Mutations in a minibinder designed against a DUF1491 family protein from Hirschia

Target sequence: MSFAVETKLWVDALVRRASIGGAYSLVERVGDEKRGDVVIKTRRPNGDVSLIGRAFSPNEEIVFQFIRPENPIMTEAEADAYLTKRISYDADIWIVEIADKEGRHFLEERILPIIENDPFR

Starting binder sequence: GSKAGKVIFVMANDPGKFEVNIVKDVDPEFKDTAIEMLEKFYKRNYEKMPESVRKKVEEAIEEVKKVQ

Predicted starting complex, target first:
């Protein structure tokens, strides 16, 4: 399940959209330009961080989800730990950080909902 | 006076793929965030960066530190 375009082009488009929307962005890690997977790190001015990655989709649709959807707000240390582990088994991933006043991610694809009240699922 | 600017920078993991856009007129609300992002990038990539890129990142950090 890959993007319709090369990953580099998809990331370039994301970064451009974020810039137009008034956000600051940093490509923290360049992955495989053609087929690399992506993780987006969002940051608010207060220091709150969230991570968003690709979710499994049975119909081949590109879908995203918050990492840790039950409690998506992370510290920098928690986010770094997840990303270090993620890189250890997929060295080809891209990491894109987007700092925005409203914590926006600027993704156009569907994002699965946050799971606040269901510890059993 | 100058206007607040938006900054987009792209970093690469291997030689010759570093792209750095200069940070200008950073919103004061993002001062600490921008410094942290740039310093982390600088530290993580120091050995890989050409000298010209190191200098650009150092200058960007110093410019952001001046933001009131």

All structures and effects on binding were computed from predictions of the interface, not measured.

Round 1. Next to the parent, here the starting design, the K6Y variant was predicted to bind equally well. Neither could be placed reliably on the target, whether this loop position held lysine or tyrosine. The mutation was not kept.

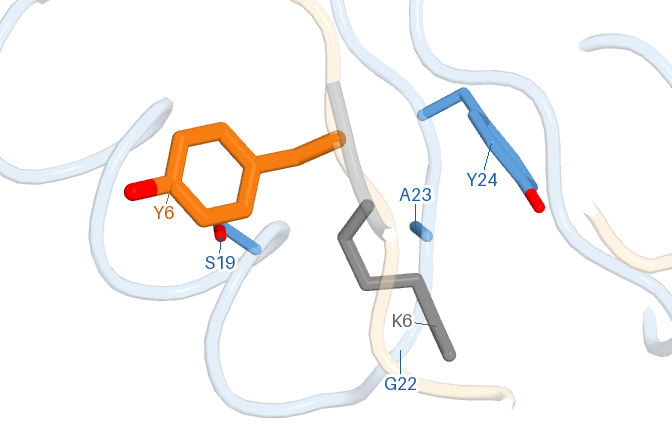
K6Y near target S19, G22, A23 and Y24, with the old side chain in gray, the new one in orange and target residues in blue. In every panel, a dashed line is a polar contact in that particular model; the text follows the consensus of the predictions, so the two can differ.

Round 2. Computed scoring placed G5W level with the parent. A large aromatic side chain in place of a flexible loop glycine left the binding mode just as uncertain, and the parent was retained.

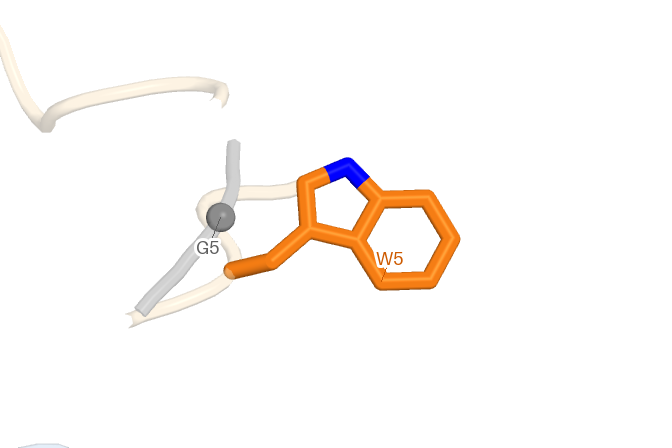
G5W, with no target residue close enough to be drawn.

Round 3. The D27V/F30Q variant was expected to bind less avidly than the parent. It removed a loop charge and an aromatic ring from the first helix. With neither design reliably docked, contacts could not explain the decline, and both mutations were dropped.

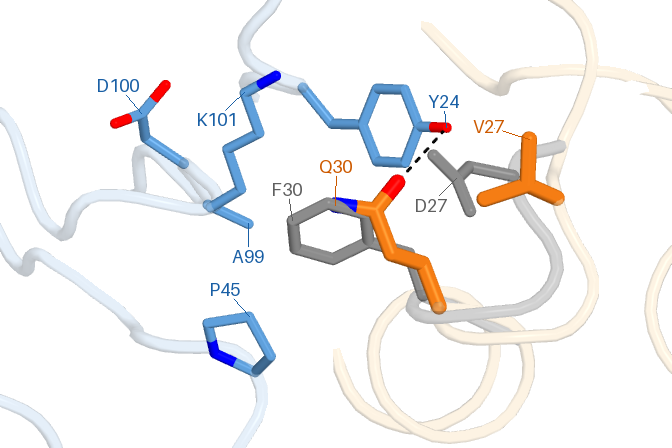
F30Q and D27V, with target Y24, P45, A99, D100 and K101.

Round 4. F9I left predicted affinity essentially unchanged. Exchanging an aromatic loop residue for a branched aliphatic one did not settle the binder's position, so the starting design remained the parent.

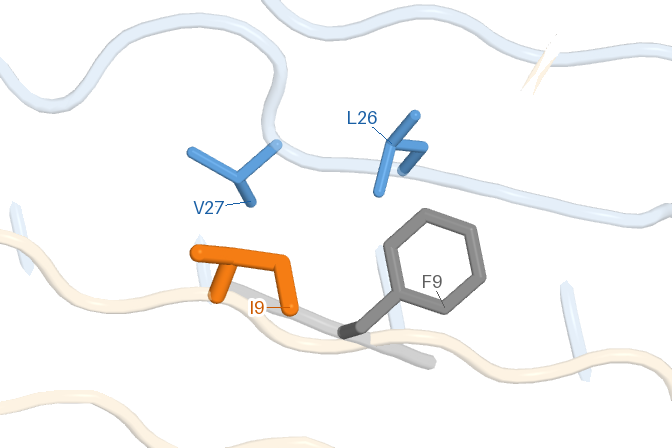
F9I near target L26 and V27, with the old binder overlaid on the new pose.

Round 5. V7K strengthened the modelled interaction with the target. The binder now adopted a well-defined pose, in which its K7 grazed target A23, Y24 and S25. Such light contact did not by itself explain the gain. This variant became the parent.

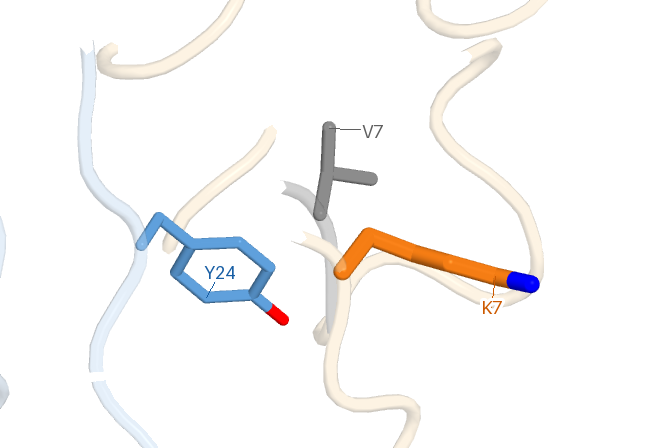
V7K beside target Y24.

Round 6. Compared with the parent, F9Y/M37V was predicted to bind worse. Binder F9 had formed a main-chain hydrogen bond with target S25 and rested on L26, while binder M37 lay against target L26, R43, E97 and A99. The variant had no reliable pose and was discarded. Valine may have been too short for that patch, but the tyrosine could also have been responsible.

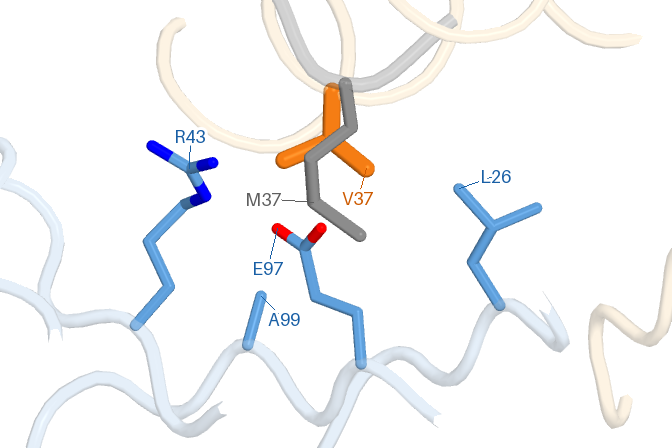
M37V with target L26, R43, E97 and A99.

Round 7. The calculations placed I8A/M11G/F30Y below the parent. Binder I8 had contacted target V15 and S19, M11 had brushed target V27 and V30, and F30 had nestled among target Y24, P45, A99, D100 and K101. With two hydrophobic side chains cut back and a hydroxyl added to the third, the pose became uncertain. None of the mutations was kept.

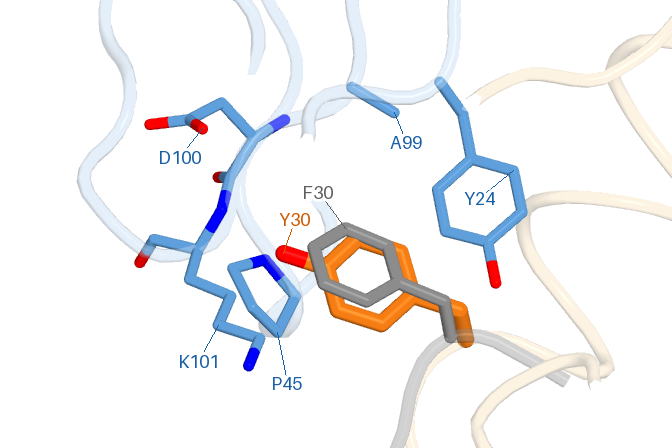
F30Y among target Y24, P45, A99, D100 and K101.

Round 8. The K6G/E29N/E36M variant was likely, by prediction, to bind less avidly than the parent. Binder K6 had rested against target G22, and E29 had lightly touched target P45 and K101. Binder E36 had formed a salt bridge with target R43, though close to the like-charged E76. Removing all three charges left no dependable pose, for which no single mutation could be blamed, and the parent stood.

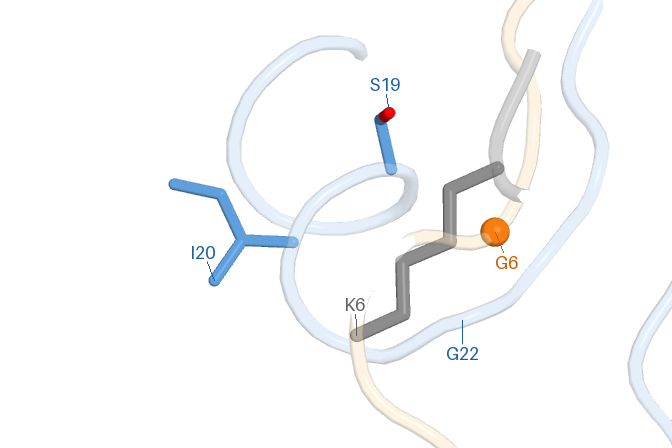
K6G near target S19, I20 and G22.

Round 9. The predicted effect of N13S was to leave affinity about the same. The asparagine, in the binder's first strand, had skimmed target V30, and the serine skimmed V30 and E33. Both small polar residues were peripheral, and the mutation was not retained.

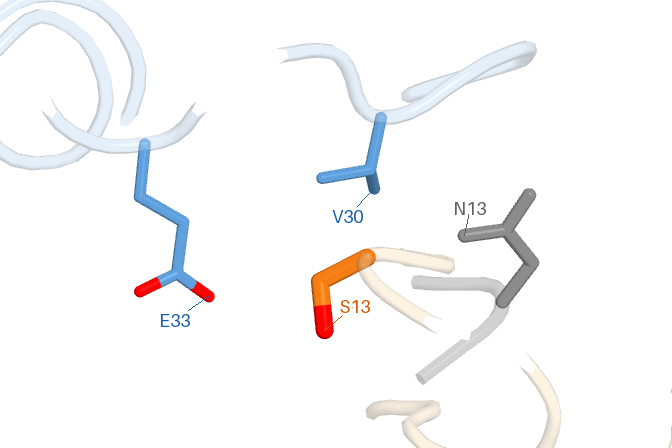
N13S near target V30 and E33, with the old binder overlaid on the new pose.

Round 10. G5A/K17V/D27E made little difference to the modelled interaction. Binder position 5 lost a faint contact with target Y24, and position 17 lost its salt bridge with target E33, while E27 kept the backbone hydrogen bond to Y24 that D27 had made. The salt bridge thus seemed dispensable, unless another mutation offset its loss. The parent was unchanged.

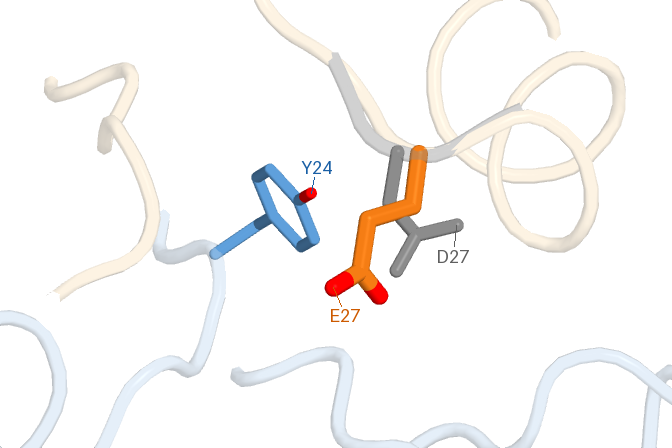
D27E beside target Y24.

Round 11. Relative to the parent, the D27F variant was predicted to bind worse. The backbone of binder D27 had been hydrogen-bonded to target Y24, but with phenylalanine the binder could not be confidently placed. Since glutamate had been tolerated, this loop position may need an acidic side chain, or at least a polar one. The mutation was rejected.

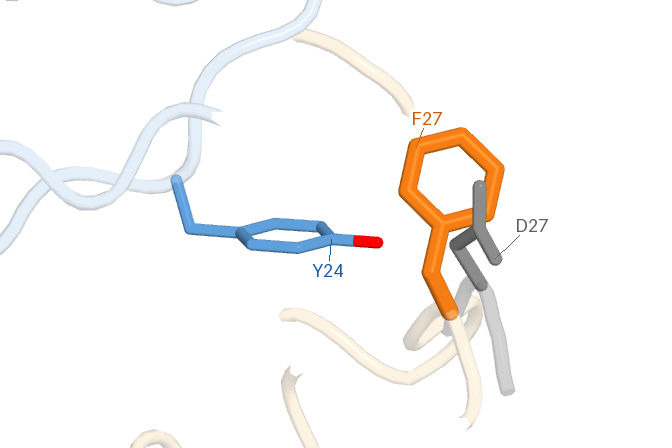
D27F beside target Y24.

Round 12. Computed scoring put F30Y, now tested alone, below the parent. One added hydroxyl was enough to unsettle the pose, suggesting that the site formed by target Y24, P45, A99, D100 and K101 fitted phenylalanine closely, with no room or partner for a polar tip. This could have accounted for round 7, although I8A and M11G were not thereby shown to be harmless. Binder F30 was retained.

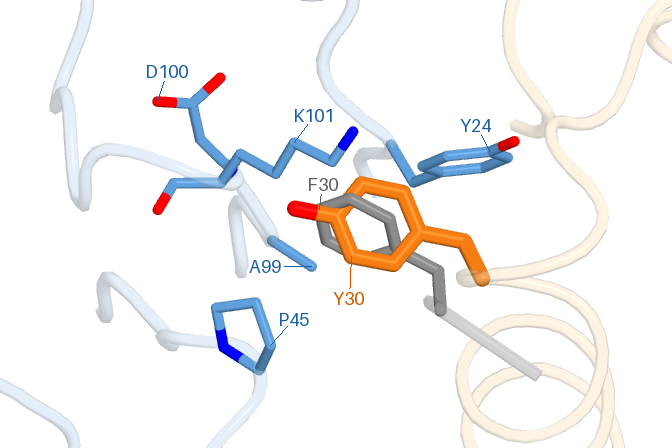
F30Y with target Y24, P45, A99, D100 and K101.

Round 13. The N13T/D27E/R44Y variant was expected to bind more avidly than the parent. Binder T13 lay against target K8 instead of grazing V30, and E27 preserved the backbone bond to target Y24. In the first helix, binder R44 gave up salt bridges with target E28 and D80 for a tyrosine resting on E28. Elsewhere, binder M11 met target R16, binder K40 met target E28, and binder N45 hydrogen-bonded to the backbone of E28. Closer packing may have outweighed the lost ion pairs, though no mutation could be credited alone. All three were carried forward.

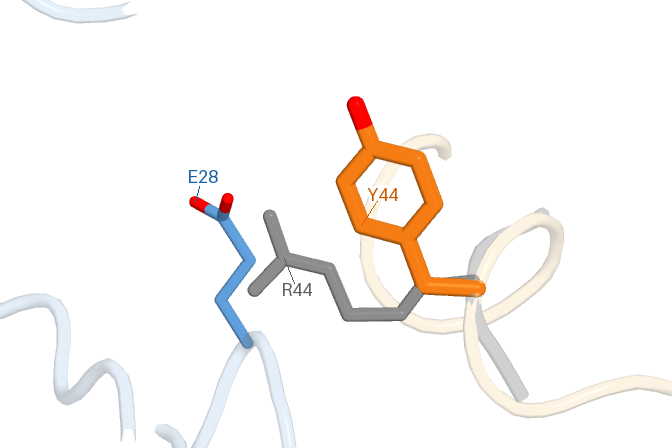
R44Y beside target E28, with the old binder overlaid on the new pose.

Round 14. E29V lowered the predicted affinity. Valine still contacted target P45 but could not reproduce the glutamate's salt bridge with target K101. Binder E27 paired with K101 instead, and binder M11 lost contact with target R16. The substitute ion pair apparently did not compensate, and E29 was kept.

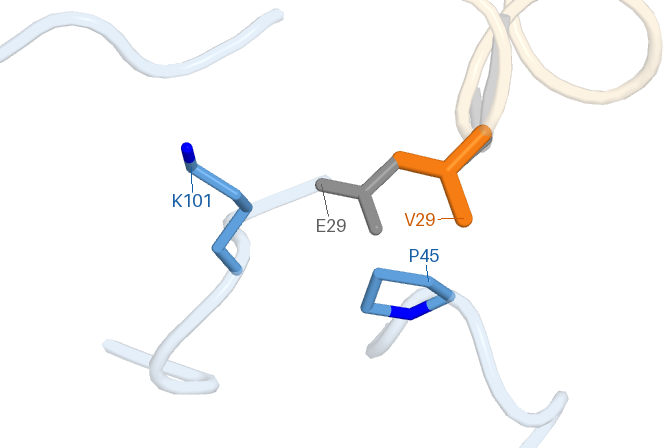
E29V with target P45 and K101.

Round 15. I8M/P15L/E36Q left the modelled interaction about as strong as the parent's. Binder M8 brushed target Y24 and S25, where isoleucine had brushed Y24, and position 15 shifted its light contact from target V30 to E33. Binder Q36 replaced the salt bridge to target R43 with a hydrogen bond and removed a like charge near target E76, while binder V10 lost contact with target L26. Gains and losses may have cancelled, and the set was not adopted.

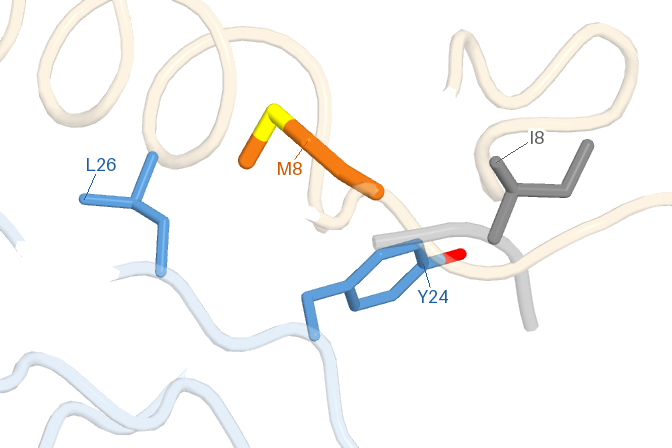
I8M near target Y24 and L26.

Round 16. Next to the parent, the F9L/E36I variant was predicted to bind far better. In this parent, binder F9 had lain against target V15, whereas L9 rested on target L26 and made a main-chain hydrogen bond with S25. Binder K7 also paired with the backbone of S25, and binder A4 and I8 met target I20 and V15, respectively. Binder I36 only grazed target R43, shedding both the salt bridge and the like charge near E76, and binder K40 left target E28. Leucine may have seated the loop better along the target strand, but the two mutations were not separated. Both were carried forward.

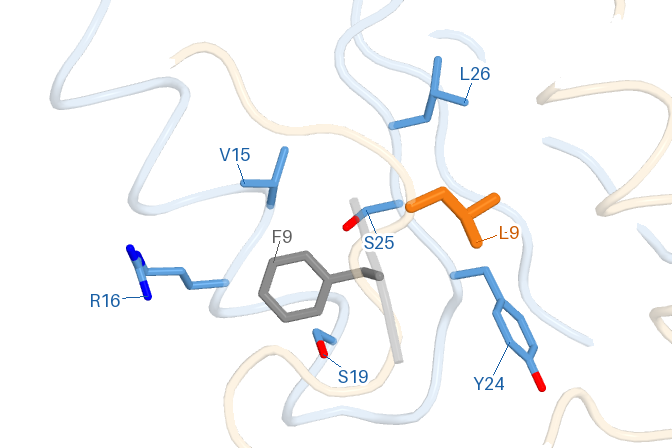
F9L among target V15, R16, S19, Y24, S25 and L26.

Round 17. The calculations ranked V26L below the parent. Both side chains contacted target Y24, but with leucine, binder A4 lost target I20, and binder K7 lost its packing and backbone hydrogen bond with target S19. New contacts of binder E27, K40 and Y44 with target K101, E28 and I95, respectively, did not make up for this. The larger residue may have displaced the N-terminal loop, and V26 was retained.

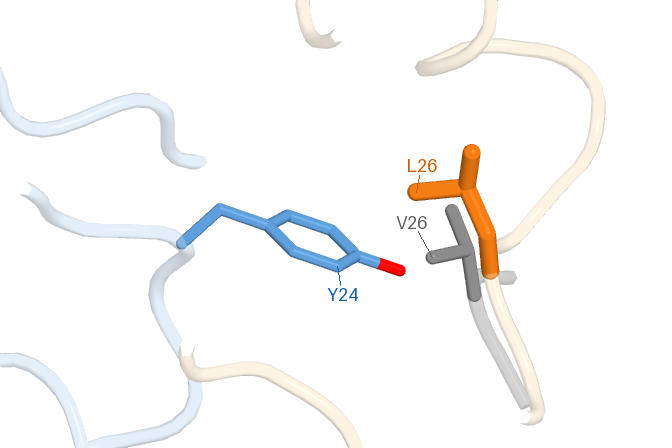
V26L beside target Y24.

The best design was that of round 16, carrying V7K, F9L, N13T, D27E, E36I and R44Y. Its interface was confidently modelled, and it was predicted to bind far better than the starting design.

Final binder sequence: GSKAGKKILVMATDPGKFEVNIVKDVEPEFKDTAIIMLEKFYKYNYEKMPESVRKKVEEAIEEVKKVQ

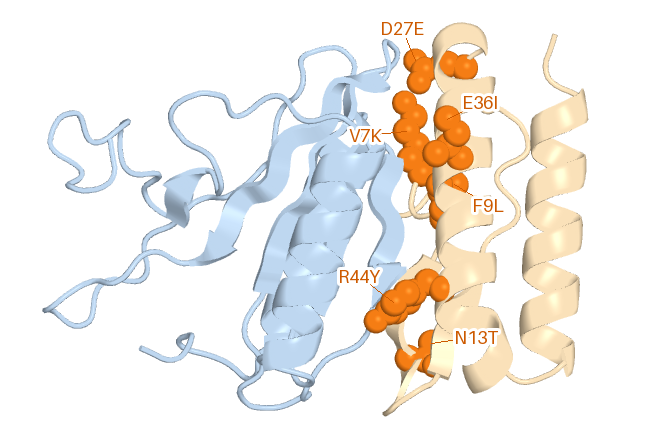
The final complex, with the target in pale blue, the binder in pale orange and side chains that differ from the start as orange spheres.

The predictions favored a binder that pairs its backbone with the target strand at S25 and V27, here through K7, L9 and V10, with hydrophobic I8 and M11 lying against the target helix from D12 to S19. Lysine was preferred to valine at binder position 7, and the best design combined leucine at 9 with isoleucine at 36. Around target Y24 and K101, the predictions favored a compact valine at binder position 26, an acidic residue at 27, phenylalanine at 30 and a salt-bridging glutamate at 29. Further along the helix, binder M37 and F41 covered target L26, binder K40 paired with target E76 and D80, and binder Y44 lay against target R29 and I87, although none of these was tested alone. The mutations most clearly disfavored were those that added bulk at binder position 26, an aromatic ring at 27 or a hydroxyl at 30, or that replaced the acid at 29 with valine.